Nanobody variants against a bacterial carboxylesterase

The most distinctive residue of this site on bacterial carboxylesterase 2 was a serine, the one that enzymes of this family use to attack ester bonds. Around it lay a histidine, several glycine-containing loops, a largely nonpolar helical patch and a strand carrying two methionines.

The target sequence: MTTSDSLLDCVVLEPGRPATAAVVWLHGLGASGHDFPPIVPELGLPKDHAIRFVFPHAPQIPVTINGGMVMPAWYDILAMDFDRKVDEAGVRRSGQQANALIQRERDRGVAADRIVIAGFSQGGAIAFHAGLRYPERLAGILALSTYIAADCDLENERSLANLDIPILQCHGTQDPMVTPGMGEAARDRLSGLGYQVNWKTYPMQHQVCPQEIDAIGVWLREVLPG

The starting nanobody: EVQLVESGGGLVQPGGSLRLSCAASGFTSEDDTDGWFRQAPGQEREFVAAISYSGGSTDYSDSAEGRFTISRDNAKNTVYLQMNSLKPEDTGVYFCARLVWRRFSSGEMVWGQGTQVTVSS

Computed backbone of the complex, before any changes:
């Protein structure tokens, strides 16, 4: 018996014409699939773009550092020191759920190399995890205010198909939640494995700013032309 | 700014019932998640129950399940905890909490000041 219990509920923004590209965009801890849809009209995309935007809702799970409160989260946060204890099983589960959404876009006729996986904070960690391991070439990875949550044997698990995909990584220089050092460590880890990371910073905290939104829009037009 | 005010605590006999209320003021989003926590003296704050904005998703600790019911009235911006079959081990300060979401960011926990519940014969 086959089930689709890994397929998350999503907010979907359809383009004005049949989609030929897709962006799967994962939100941060405690937010929802409603967080990022308002960014789309600010991206400066051509009015006739053919990009479907898919914003899954993270599952409701208890989060240990918040006293076990159930909230939307991609994985549990077990300790304030991100390196000390990592919910690797949660990271892998969310990565599989992201893969299922990518596969649904492919089933709907969107080629894998026309699909961007994107995420903010926790969602960005999943975008790295899933995107670097995805067995088909993707259009790119968009990583916002994020880090590598679990290395998960990345060097041996990463996909050869995605060794040269575009990666845009953006970060706030004053981010107290995911420090710039954590973002730099992720960049350096990926660069050490041969990835080309386009690293951009802005004078902001744990957030997205207008200049960043403009840069994301420019980048999306570059990696998803036509 | 979100502020949370608990009420409804008090002294009750074992087997009794209480209904706690958490009145919220300030900004409200349909992405908000609300919960109840409790803390006995010298103990860490522990989870009791949580509810989604729509009221369609609830979760309970093992000790609360079957005895406590979380609910909400969005028109009044109020979250409730109905506590039945109370036991002495339910004694503590009960806090409501809201996960407050900011656009293009992560959620933030906001806590009330707490209301005392004492279960004693």

Every structure and effect described here was computed rather than measured, with outcomes drawn from comparing how predicted interfaces scored. Each round made one or two swaps in the parent, meaning the best design up to that point. Residues are numbered sequentially along each chain, without an antibody numbering scheme.

Round 1. The swap W101N, in the nanobody's CDR3 loop, improved predicted binding. The starting design had no reliable placement on the target, whereas this variant docked with N101 just grazing target G30 and A31. Such light contact explained little, though removing a bulky tryptophan may have let the loop settle. The variant became the parent.

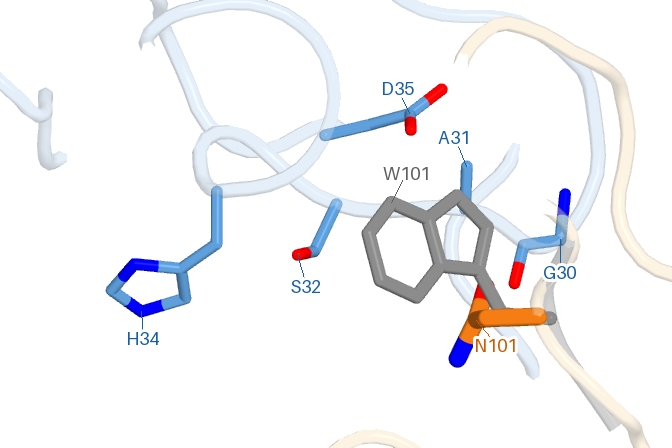
W101N near target G30, A31 and D35, with the old side chain in gray, the new one in orange and target residues in blue. Throughout, dashed lines are the polar contacts of just the one model drawn; a bond that most other predictions lack is treated as absent in the text.

Round 2. M109Q, further along CDR3, was far inferior by the score. M109 had rested against target N66 and M69, and with glutamine there the nanobody could no longer be placed with confidence. The two side chains are similar in length, so the likely problem was a polar amide where a greasy group had been. The parent kept M109.

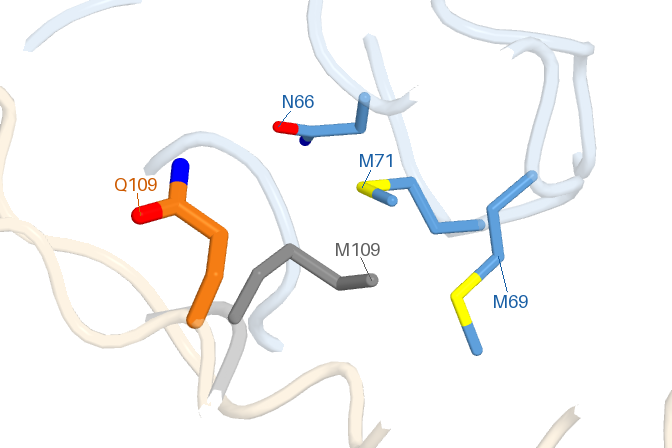
M109Q laid onto the parent's pose, beside target N66, M69 and M71.

Round 3. With G35V in CDR1, predicted binding was sharply reduced. The nanobody's G35 had only brushed target M69, and the valine variant found no convincing docking position. A branched side chain may have crowded this spot or disturbed the nanobody's own packing, so glycine stayed.

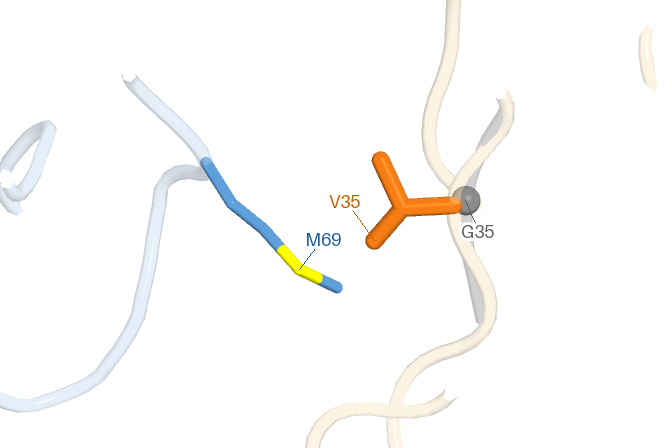
G35V superimposed on the parent's pose, with target M69.

Round 4. Two CDR3 swaps, G107A and M109L, together gave a design far superior by the score. A107 kept the glycine's main-chain hydrogen bond to the backbone of target L29 and added packing against G30. L109 still met target N66, but no longer M69. Elsewhere, nanobody S106 gained contact with target L29, while nanobody F37 and L99 lost their respective contacts with target G67 and G30. Alanine may have steadied the loop while leucine preserved a nonpolar side chain, but neither swap could be credited alone. Both were carried forward.

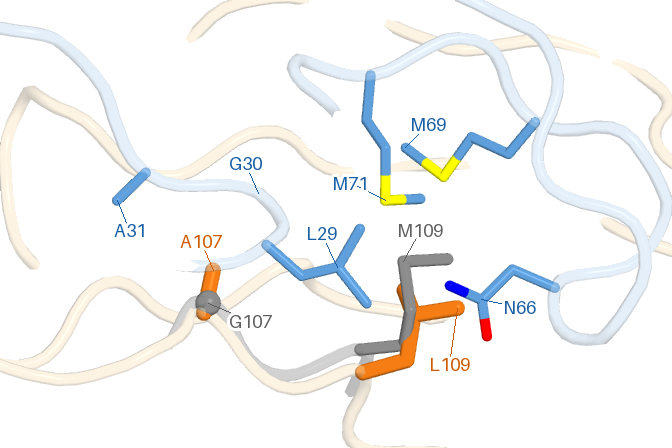
G107A and M109L among target L29, G30, N66 and M69.

Round 5. S105L, in CDR3, was expected to hurt binding badly. In the parent, S105 lay against target F120 and made hydrogen bonds to the backbone of H206 and, through its own backbone, to D35. With leucine, no dependable complex emerged. This suggested a confined, partly polar space suited to a small residue, and serine was retained.

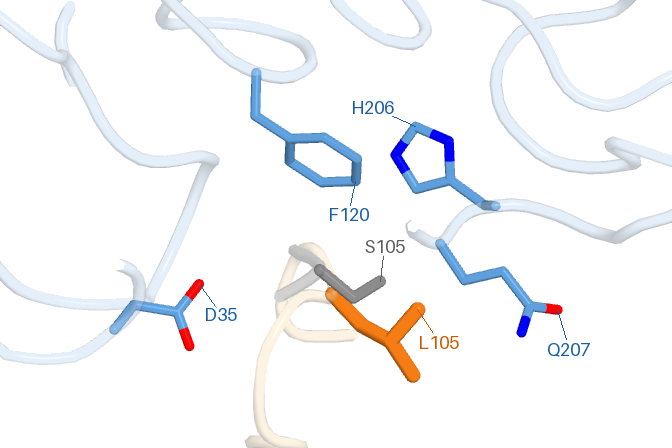
S105L with target D35, F120, H206 and Q207.

Round 6. The CDR2 swap A50G was inferior by the score. Alanine had made glancing contact with target M69, and glycine made no consistent contact at all. Nanobody L109 regained its packing against M69, but that did not compensate. Losing the methyl group may have loosened the nanobody locally, and the swap was dropped.

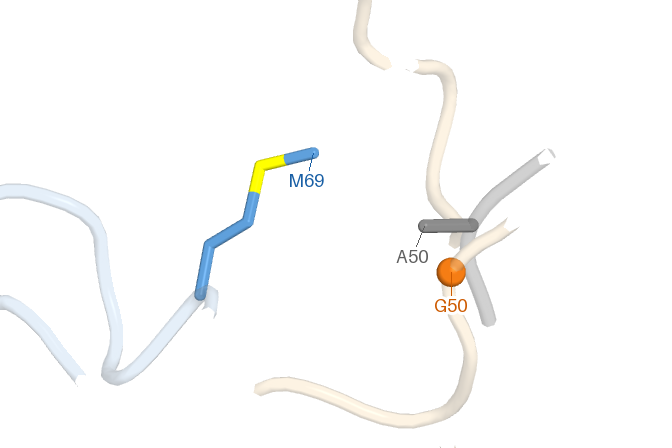
A50G beside target M69.

Round 7. S106D, in CDR3, improved predicted binding. S106 had touched target L29 and formed hydrogen bonds with S121, the catalytic serine, and with H206. Aspartate kept these contacts, added packing against G28 and H206, and made a hydrogen bond to the backbone of L29. Nanobody L109 also picked up target M69 again. A carboxylate can accept hydrogen bonds from several directions, which plausibly suited this cluster of polar groups. The new parent carried D106.

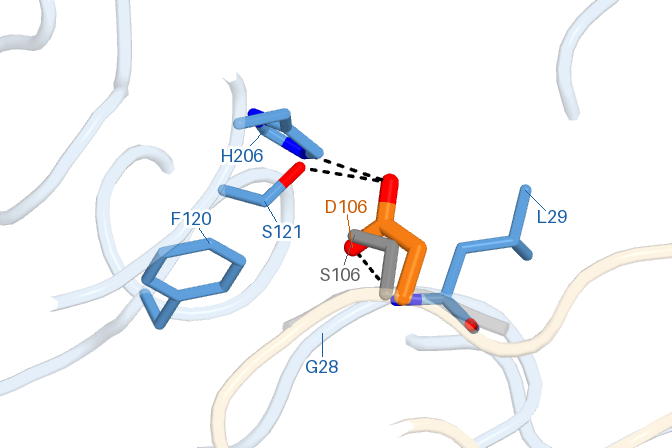
S106D surrounded by target G28, L29, F120, S121 and H206.

Round 8. After T33W in CDR1, predicted binding was reduced. Threonine had sat against target M69, while the much larger tryptophan only skimmed Q60 and M69. The ring apparently could not lie where the compact side chain had, so extra surface brought no extra packing. T33 remained.

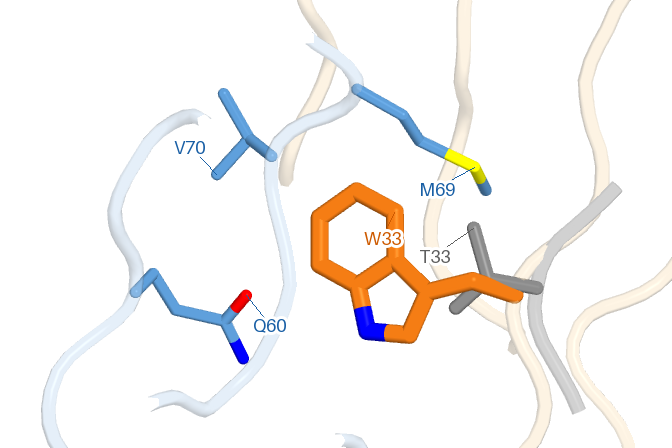
T33W near target Q60, M69 and V70.

Round 9. F104S, in CDR3, scored as inferior to the parent. The phenylalanine had nestled among target D35, F36, P38, I39 and V208. Serine preserved the backbone hydrogen bond to D35 but packed only against F36, and the nanobody shifted on the target. It was probably too small and polar to cover this mostly hydrophobic patch, and it was not kept.

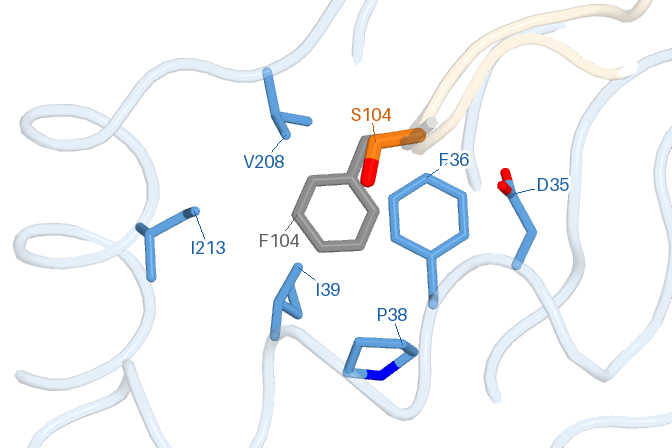
F104S with target D35, F36, P38, I39 and V208.

Round 10. At the same position, F104K greatly reduced predicted binding. Lysine held no lasting contact with the target, losing even the backbone hydrogen bond to D35, and the nanobody adopted a different pose. Burying a charge among nonpolar side chains is costly, so this result and the previous one both pointed to a need for hydrophobic bulk. F104 stayed.

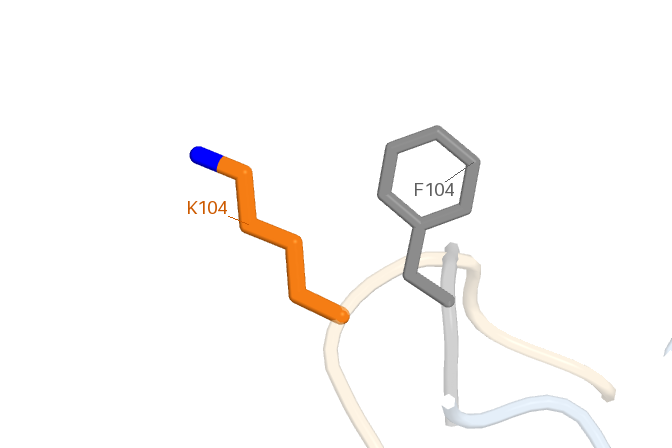
F104K with the parent laid onto the new pose, where no target residue was near enough to draw.

Round 11. The CDR3 swap A107V was far inferior by the score. Valine kept the backbone hydrogen bond with target L29 and the contact with G30, and even added packing against L29. However, nanobody T33 and L109 both lost target M69, which met nanobody L99 instead. The larger side chain may have nudged the rest of the interface out of position. The parent kept alanine.

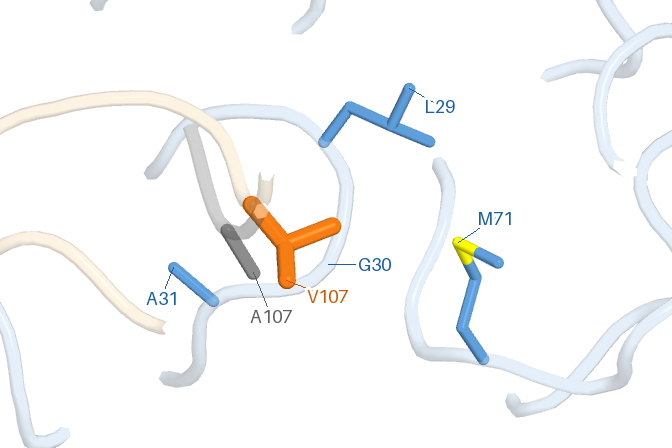
A107V next to target L29, G30, A31 and M71.

Round 12. Made together in CDR3, S105F and D106T were expected to hurt binding severely. The parent's two residues had formed hydrogen bonds with target L29, D35, S121 and H206, whereas the variant had no trustworthy pose. Phenylalanine may have been too large, and threonine lacked the carboxylate, but their effects could not be separated. Neither was adopted.

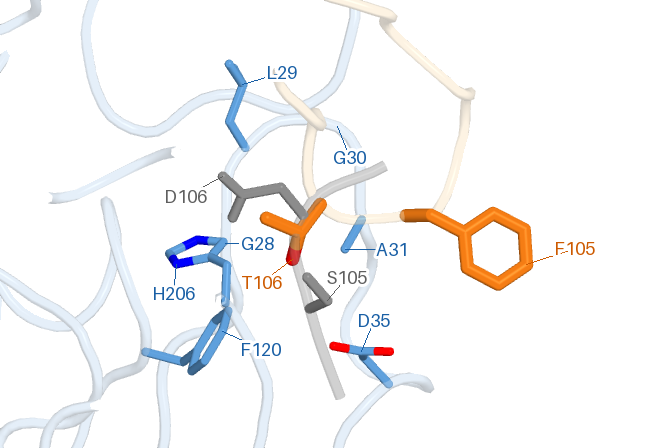
S105F and D106T with target G28, L29, D35, F120 and H206.

Round 13. R103P, also in CDR3, left predicted binding essentially unchanged. Arginine and proline each made only marginal contact with target D35. Trading a long, charged side chain for a rigid ring to so little effect suggested that this position contributed little directly. The parent continued with R103.

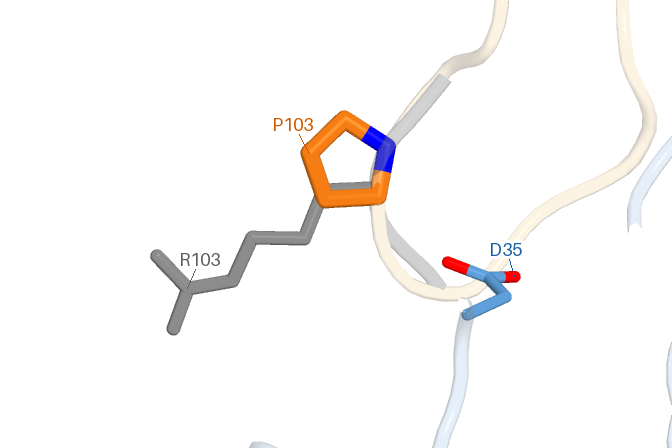
R103P beside target D35.

Round 14. S105L was tried again, now alongside D106, and predicted binding was strongly reduced. This time the complex could be modelled. Leucine kept the backbone hydrogen bond to target D35 but lay against Q207, giving up the F120 contact and the hydrogen bond to H206. Nanobody F47 gained contact with target V70, and nanobody L99 with target G30, while T33 lost target M69. Leucine seemed unable to fit the serine's niche, and S105 stayed.

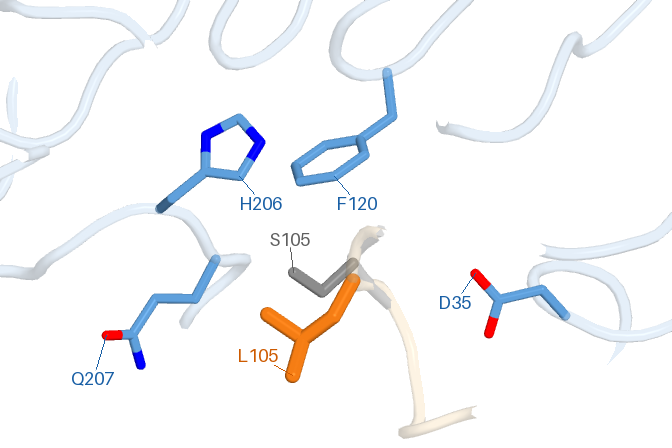
S105L in the D106 parent, with target D35, F120, H206 and Q207.

Round 15. L99Q, near the start of CDR3, proved far inferior by the score. Leucine had leaned on target M71. Glutamine instead lay against target G30 and formed a hydrogen bond to its backbone, while nanobody T33 lost contact with target M69. The new hydrogen bond apparently did not repay the lost packing on the two methionines, so L99 was retained.

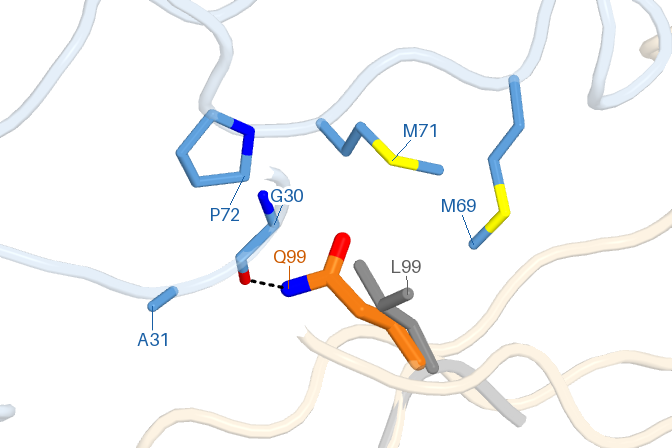
L99Q among target G30, A31, M69 and M71.

The best design overall was the parent established in round 7, carrying W101N, S106D, G107A and M109L. It was far superior to the start by the score, although its interface was predicted with only moderate confidence.

Its sequence: EVQLVESGGGLVQPGGSLRLSCAASGFTSEDDTDGWFRQAPGQEREFVAAISYSGGSTDYSDSAEGRFTISRDNAKNTVYLQMNSLKPEDTGVYFCARLVNRRFSDAELVWGQGTQVTVSS

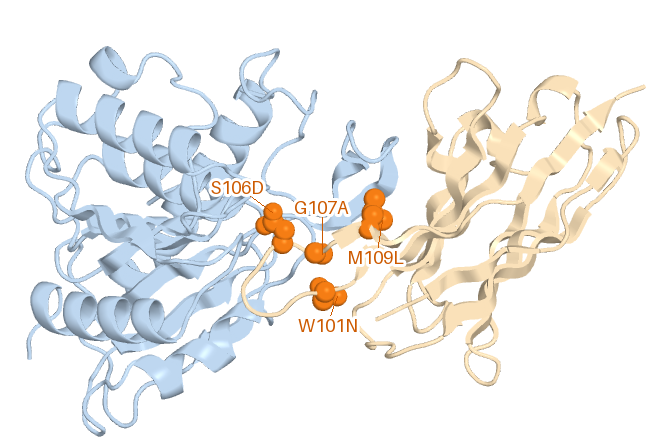
The whole final complex, with the target in pale blue, the nanobody in pale orange and the side chains that differ from the start as orange spheres.

Against this target, the predictions favored an interface built on nanobody positions 104 to 107. Position 104 called for a large hydrophobic side chain over target F36, P38, I39 and V208, and 105 for a small polar one beside F120 and H206. Aspartate was preferred at 106, where it reached target S121, H206 and the backbone of L29. Position 107 did best with a small residue, its backbone bonded to that of L29.

The predictions also favored packing along the target's stretch from N66 to M71, supplied by nanobody T33, the framework residues F37 and F47, and leucines at 99 and 109. F47 added a backbone hydrogen bond to target G67. The nanobody changes to avoid were added bulk at 33, 35, 105 or 107 beyond that of the final design, tryptophan at 101, glycine at 50, and polar or charged replacements at 99, 104 and 109.